The binder covers a patch of helix and loop on an amino acid-binding protein from Desulfovibrionaceae. One part of this surface is helical and mixes leucines with charged and polar side chains; beside it, a loop presents a phenylalanine among polar neighbours. The binder, a 76-residue minibinder, meets the patch with its first two helices. All structures and changes in binding described here are computed, not measured.

Target sequence: MFEKSVTKKMQDIVLGGRVPAKQVCREIKKPYSTLLRELNPFDNHAKLGAETMFEIVKATHNVSILEFMARELGYTLMPMERDNPVGRPKGRKTTERVRRQAATM

Starting binder: SLSEEDKEEIKGILYIIKQYFRAAAENGSIEVVKEAYEELLELIDRRVKARGLEEFAEFLKEIAKKEAEEAIEALQ

This is the structural model for those sequences.
């Protein structure tokens, strides 16, 4: 049963989270009853797949399972700055302008 | 009175209780049924506290207790 701690956390995320469980099922294209069996830590026949777990994280916008897994391994999770539209590299634009201005000198 | 969201939370917990004992009974072990029961007591407390539904904790735990007793009797 110790292998089921991820499953228990995912059950809390899906059934106790802000996004309704049936909406999660629609987004990941998995029947509600099937997902509930996969989230049941006592069900020996239905297992939650890694790809299904990732799709749930995306559908719920809830990364707490990743935080849980990282903490169990001695790590912390930090958000990335993947796209910085507000802080778009002004230095890169400024650098580009400076190079162009210098070229006209 | 209960909001629709609170009703859905209670229904979800009741469904989890039934599924835990269905799965535990498939294992055919009284020890697994007892483990499922202990997990449900903790789950019930956690879920009702998260939603401010603590007044339903005893009701839900009594249902879990009855389901566990029935499952154990069926296995004996």
């Amino acid at each position: 049963m110790f292998e089921k701690s991820v499953t228990k956390k995912m059950q809390d995320i899906v059934l106790g989270g802000r996004v309704p469980a049936k909406q999660v099922c629609r987004e990941i294209k998995k029947p509600y009853s099937t997902l509930l069996r996969e989230l049941n830590p006592f069900d020996n026949h239905a297992k939650l797949g890694a790809e299904t777990m990732f799709e749930i994280v995306k559908a719920t916008h809830n990364v707490s399972i990743l935080e849980f897994m990282a903490r169990e391994l001695g790590y912390t999770l930090m958000p990335m700055e993947r796209d910085n539209p507000v802080g778009r590299p002004k230095g890169r634009k400024t650098t580009e302008r400076v190079r162009r201005q210098a070229a006209t000198m | 009175s209960l909001s629709e969201e609170d009703k859905e939370e209670i229904k979800g917990i009741l469904y989890i209780i039934k599924q835990y004992f269905r799965a535990a009974a498939e294992n055919g072990s009284i020890e697994v049924v007892k483990e499922a029961y202990e997990e449900l007591l903790e789950l019930i407390d956690r879920r009702v506290k998260a939603r401010g539904l603590e007044e339903f904790a005893e009701f839900l735990k009594e249902i879990a207790k009855k389901e566990a007793e029935e499952a154990i009797e069926a296995l004996q």

Each mutant carries one swap in the binder and is compared with the current lead, initially the starting design.

## Val32 to Glu

If Val32 is changed to Glu, predicted binding goes down. Valine, on the second helix, rests against the target's Phe42, whereas the mutant cannot be placed on the target with confidence. A carboxylate is probably a poor partner for that ring. Val32 stays.

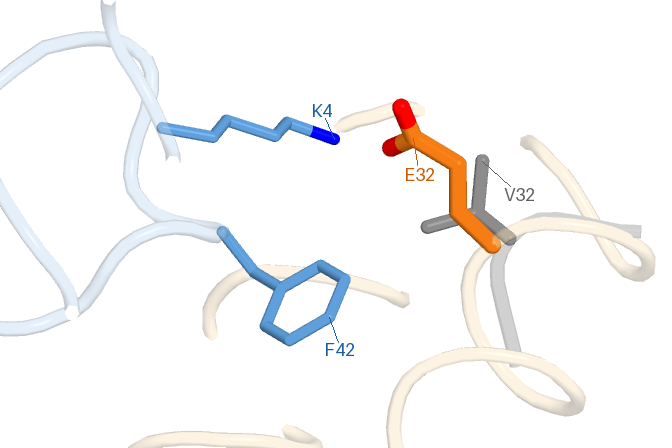
Val32 to Glu near the target's Lys4 and Phe42, with the old side chain gray, the new one orange and target residues blue. These views use one predicted model apiece and draw its polar contacts as dashes; only those that persist from model to model count as bonds in the text.

## Arg47 to Met

With Arg47 changed to Met, the target is predicted to be engaged better than by the current lead. This second-helix arginine lies against the target's Leu15 and hydrogen-bonds to its backbone. Methionine keeps only the packing, which suggests that a nonpolar partner suits Leu15. The binder's Tyr20 and Leu43 also gain contact with the target's Gln11, although its Ala23 leaves the target's Phe42. Met47 is carried forward.

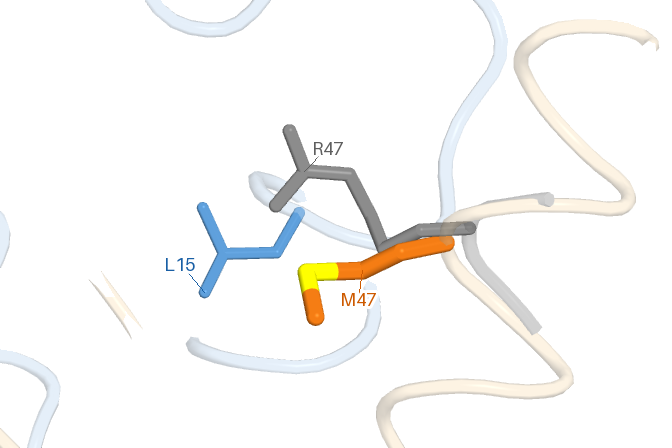
Arg47 to Met beside the target's Leu15, with the old binder laid onto the new pose.

## Tyr15 to Phe

Versus the current lead, the Tyr15 to Phe mutant is predicted to bind about equally well. Either ring packs from the first helix against the target's Leu36, so the hydroxyl appears to contribute little. The lead keeps Tyr15.

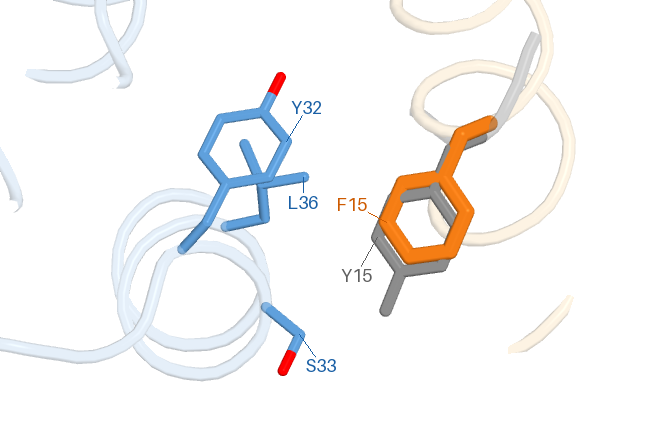
Tyr15 to Phe near the target's Tyr32, Ser33 and Leu36.

## Leu43 to Ser

Changing Leu43 to Ser sends predicted binding sharply down. Leucine, on the second helix, covers the target's Gln11 and Leu15; with serine, no reliable binding arrangement emerges. The small polar side chain presumably leaves this surface unfilled, and the swap is dropped.

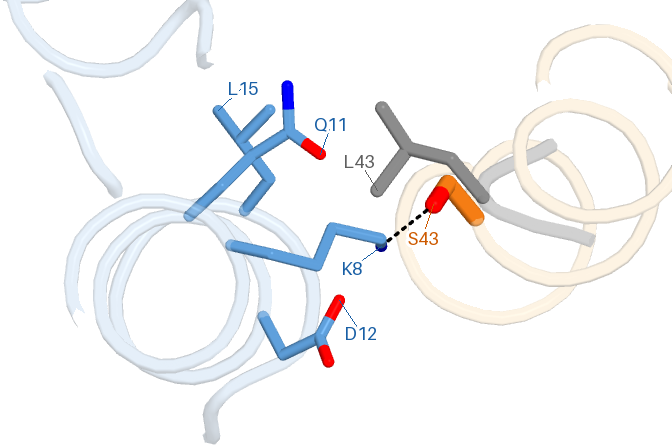
Leu43 to Ser near the target's Lys8, Gln11, Asp12 and Leu15.

## Met47 to Trp

With Met47 changed to Trp, modelled engagement is worse than in the current lead. Tryptophan retains methionine's contact with the target's Leu15, spreads onto Gln11 and Gly16, and hydrogen-bonds to Asp12. These additions do not explain the decline, though the rigid ring may fit less easily than a flexible chain. Met47 remains.

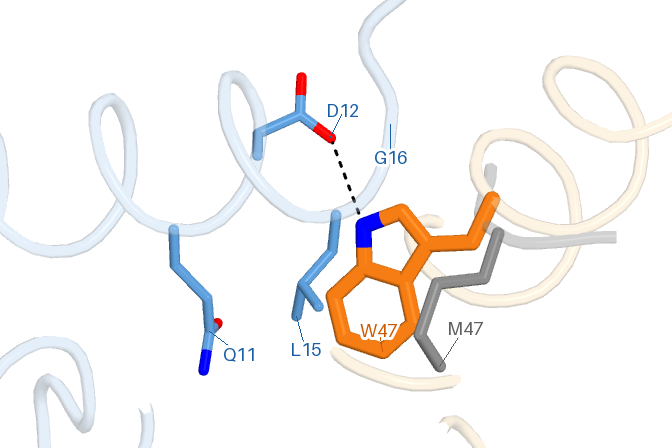
Met47 to Trp among the target's Gln11, Asp12, Leu15 and Gly16.

## Ala36 to Tyr

Against the current lead, the Ala36 to Tyr mutant is expected to be the weaker binder. Alanine sits on the second helix against the target's Phe42. Tyrosine keeps that contact and reaches Lys8, but the binder's Ala23, Glu35 and Arg46 lose their packing on the target's Asp43, Phe42 and Asp12, respectively. The larger ring seems to wedge the surfaces apart, and Ala36 is kept.

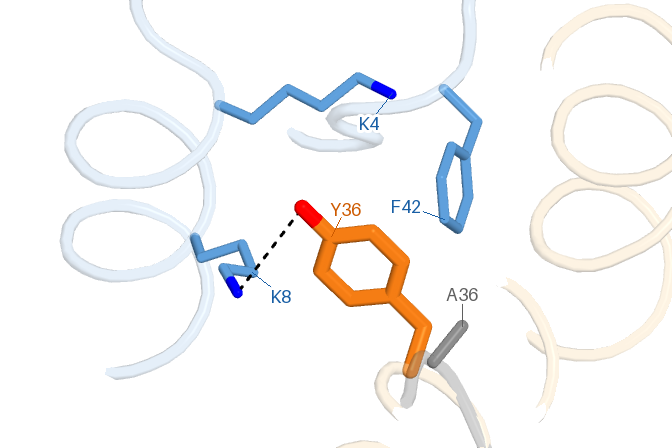
Ala36 to Tyr near the target's Lys4, Lys8 and Phe42, with the old binder laid onto the new pose.

## Leu43 to Gln

If Leu43 becomes Gln, predicted binding falls steeply. Glutamine hydrogen-bonds to the target's Gln11 and Asp12 but gives up leucine's packing on Gln11 and Leu15. The binder's Tyr20 also slips off the target's Pro41, and its Arg46 stops packing on Asp12. Polar bonds apparently cannot replace the nonpolar fit, so Leu43 stays.

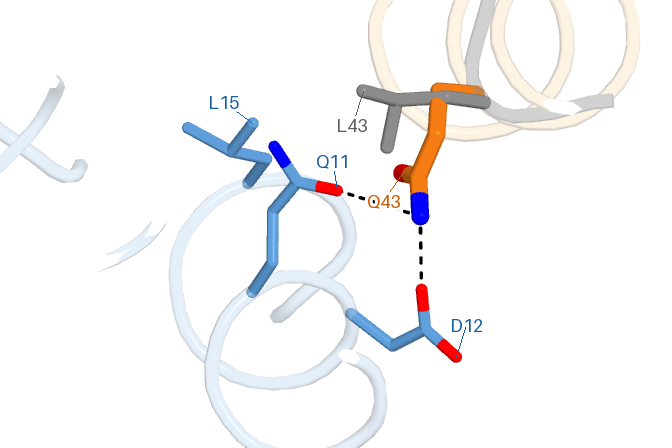
Leu43 to Gln beside the target's Gln11, Asp12 and Leu15.

## Ala24 to Met

With Ala24 changed to Met, the target is expected to be held about as well as by the current lead. Alanine, on the first helix, only grazes the target's Phe42, while methionine settles against it. The binder's Tyr20 gains a backbone hydrogen bond to the target's Asn40 but leaves Pro41; its Asn27 loses a hydrogen bond to the Phe42 backbone, and its Glu39 a salt bridge to Lys8. Gains and losses seem to cancel, and the swap is not adopted.

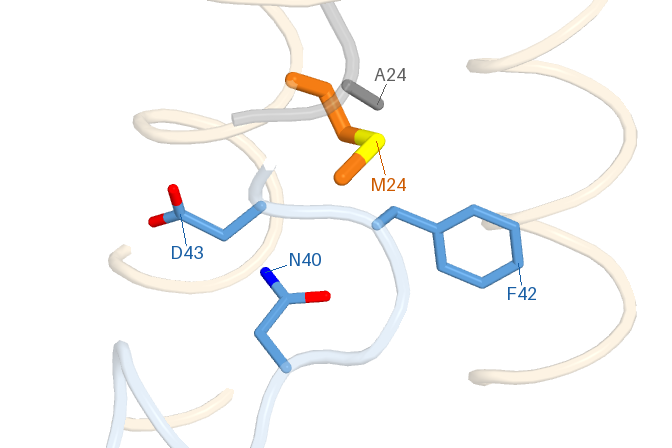
Ala24 to Met near the target's Asn40, Phe42 and Asp43.

## Ala36 to Glu

Versus the current lead, the Ala36 to Glu mutant is predicted to be a much weaker binder. Alanine's close contact with the target's Phe42 gives way to a complex that cannot be modelled confidently. Like tyrosine, glutamate may be too large here, and it would also bury a charge. Ala36 is retained.

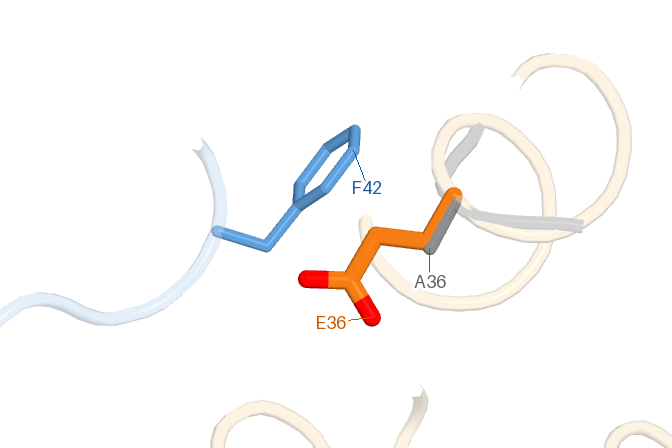
Ala36 to Glu beside the target's Phe42, with the mutant laid onto the earlier design's pose.

## Asn27 to His

If Asn27 is changed to His, predicted binding goes up. This first-helix asparagine hydrogen-bonds to the target's Asn44 and to the backbone of Phe42. Histidine keeps only the backbone bond, while the binder's Ala23 returns to Phe42. A closer seating of the helix against the loop may account for the gain. His27 joins the lead.

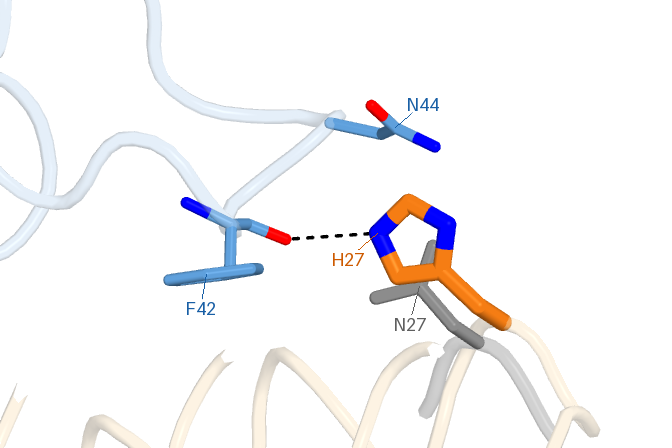
Asn27 to His near the target's Phe42 and Asn44.

## Ala23 to Ser

With Ala23 changed to Ser, predicted engagement is worse than in the current lead. Alanine packs from the first helix on the target's Phe42 and Asp43. Serine keeps Phe42, leaves Asp43 and hydrogen-bonds to Asn40. Although the binder's His27 gains a bond to the target's Asn44, its Gln19 loses a backbone bond to Asn40 and its Arg22 a salt bridge to Asp43. The hydroxyl seems to disrupt more than it adds, so Ala23 stays.

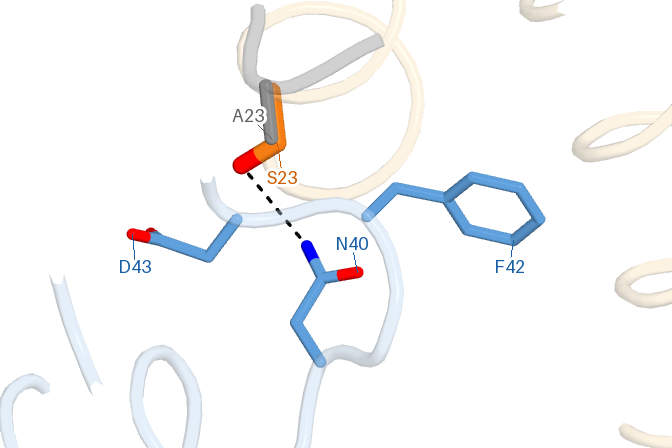
Ala23 to Ser among the target's Asn40, Phe42 and Asp43.

## Glu39 to Tyr

Compared with the current lead, the Glu39 to Tyr mutant is predicted to bind more weakly. Glutamate, on the second helix, lies against the target's Lys8 and Phe42 and forms a salt bridge with the lysine. Tyrosine keeps the packing and hydrogen-bonds to Gln11 and the Lys8 backbone, while the binder's Glu35 takes over the salt bridge. Nothing in these contacts clearly accounts for the loss, and the swap is set aside.

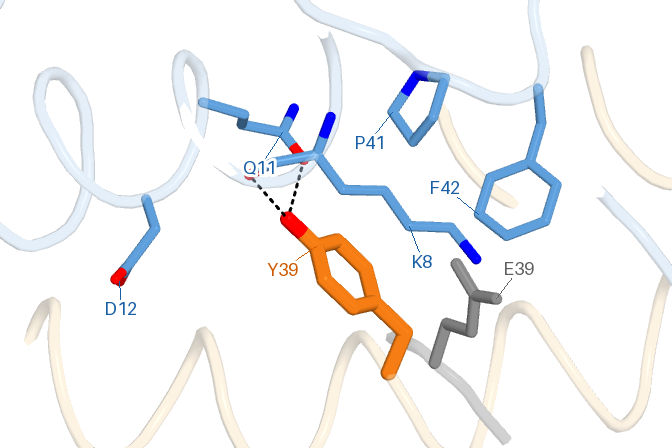
Glu39 to Tyr near the target's Lys8, Gln11, Asp12, Pro41 and Phe42.

## Glu39 to Met

Changing Glu39 to Met raises predicted binding. Methionine forfeits the salt bridge but still packs on the target's Lys8 and Phe42, and extends to Phe2 and Glu3. The binder's Ala24 closes onto Phe42 as its Glu35 withdraws, and its Tyr20 stops packing on the target's Asn40. A flexible nonpolar chain plausibly fits between the phenylalanines better than a carboxylate or a rigid ring. Met39 is carried forward.

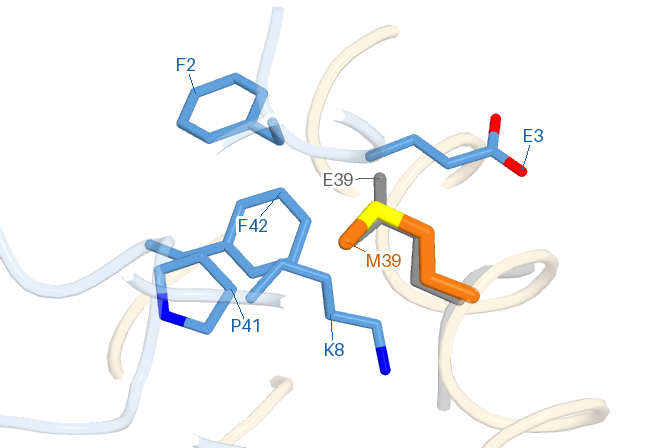
Glu39 to Met among the target's Phe2, Glu3, Lys8, Pro41 and Phe42.

## Leu43 to Met

With Leu43 changed to Met, the target is predicted to be engaged far worse than by the current lead. Methionine still touches the target's Gln11 but trades Leu15 for Asp12. Taken with serine and glutamine, this suggests that the site needs leucine's branched shape against Leu15, and that nonpolar character alone is insufficient. Leu43 remains.

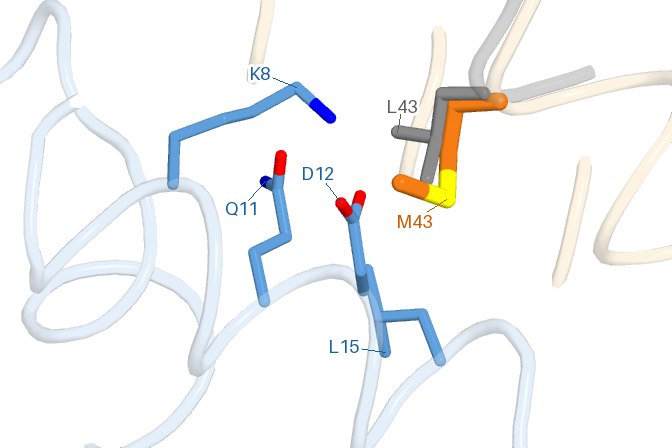
Leu43 to Met near the target's Lys8, Gln11, Asp12 and Leu15.

## Gln19 to Glu

Versus the current lead, the Gln19 to Glu mutant is expected to be the stronger binder. Both residues make a backbone hydrogen bond from the first helix to the target's Asn40, so direct contacts do not explain the gain. The negative charge may complement the target's nearby Arg37, although no salt bridge is modelled. Glu19 enters the lead.

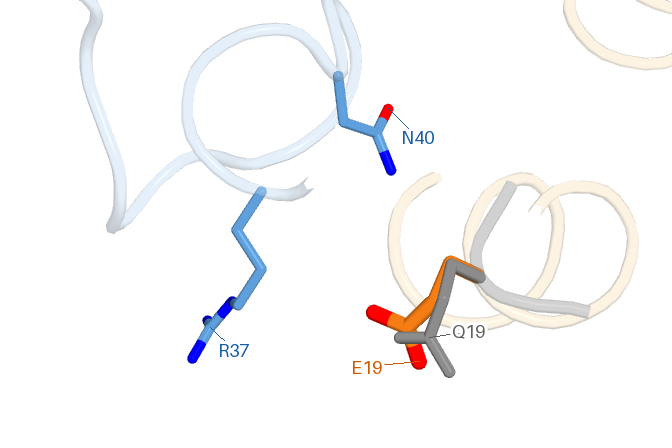
Gln19 to Glu near the target's Arg37 and Asn40.

## Glu26 to His

If Glu26 is changed to His, predicted binding stays about level. Glutamate, on the first helix, just brushes the target's His45, and histidine finds no lasting partner. The position appears peripheral, and Glu26 is kept.

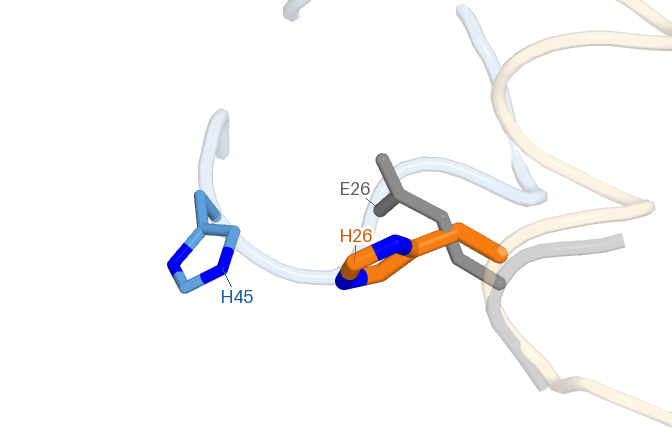
Glu26 to His near the target's His45.

## Glu42 to Asp

With Glu42 changed to Asp, modelled engagement roughly matches the current lead. This second-helix glutamate lies near the target's Glu3, while the shorter aspartate lies near Asp12. One repulsion seemingly replaces another, and Glu42 stays.

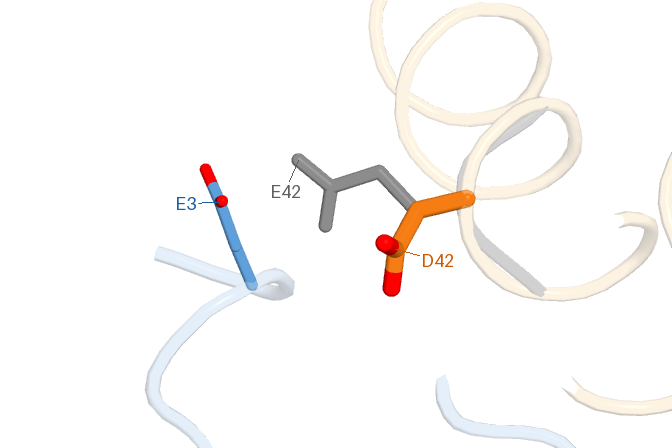
Glu42 to Asp near the target's Glu3.

## The resulting design

The best design overall combines Arg47 to Met, Asn27 to His, Glu39 to Met and Gln19 to Glu. It is predicted to bind far better than the starting design, with a confidently modelled interface.

Final binder: SLSEEDKEEIKGILYIIKEYFRAAAEHGSIEVVKEAYEMLLELIDRMVKARGLEEFAEFLKEIAKKEAEEAIEALQ

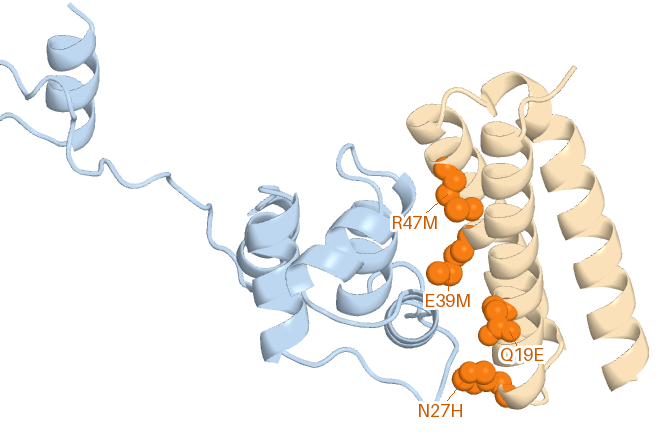
The final complex, with the target pale blue, the binder pale orange and side chains that differ from the start as orange spheres.

## What the predictions favor

The predictions favor a closely fitted, largely nonpolar cover for two target features. The first is Phe42, with Phe2 beside it. The binder surrounds Phe42 with Tyr20, Ala23, Ala24, Val32, Ala36 and Met39, while His27 bonds to its backbone and packs on Phe2. Alanine is preferred at binder positions 23 and 36, valine at 32 and flexible methionine at 39; position 24 tolerates more bulk.

The second is the target helix bearing Gln11 and Leu15. Here the binder fares best with leucine at 43, the position consistently most sensitive to change, and methionine at 47. Around these centres, either tyrosine or phenylalanine at binder position 15 serves against the target's Leu36, and glutamate is favored at 19. The binder's Arg22 and Arg46 form salt bridges with the target's Asp43 and Asp12, though neither arginine is varied here.

The swaps to avoid put charge at binder positions 32 or 36, a hydroxyl at 23, large rings at 36, 39 or 47, or serine, glutamine or methionine at 43. On this surface, added hydrogen bonds do not appear to compensate for a poorer nonpolar fit.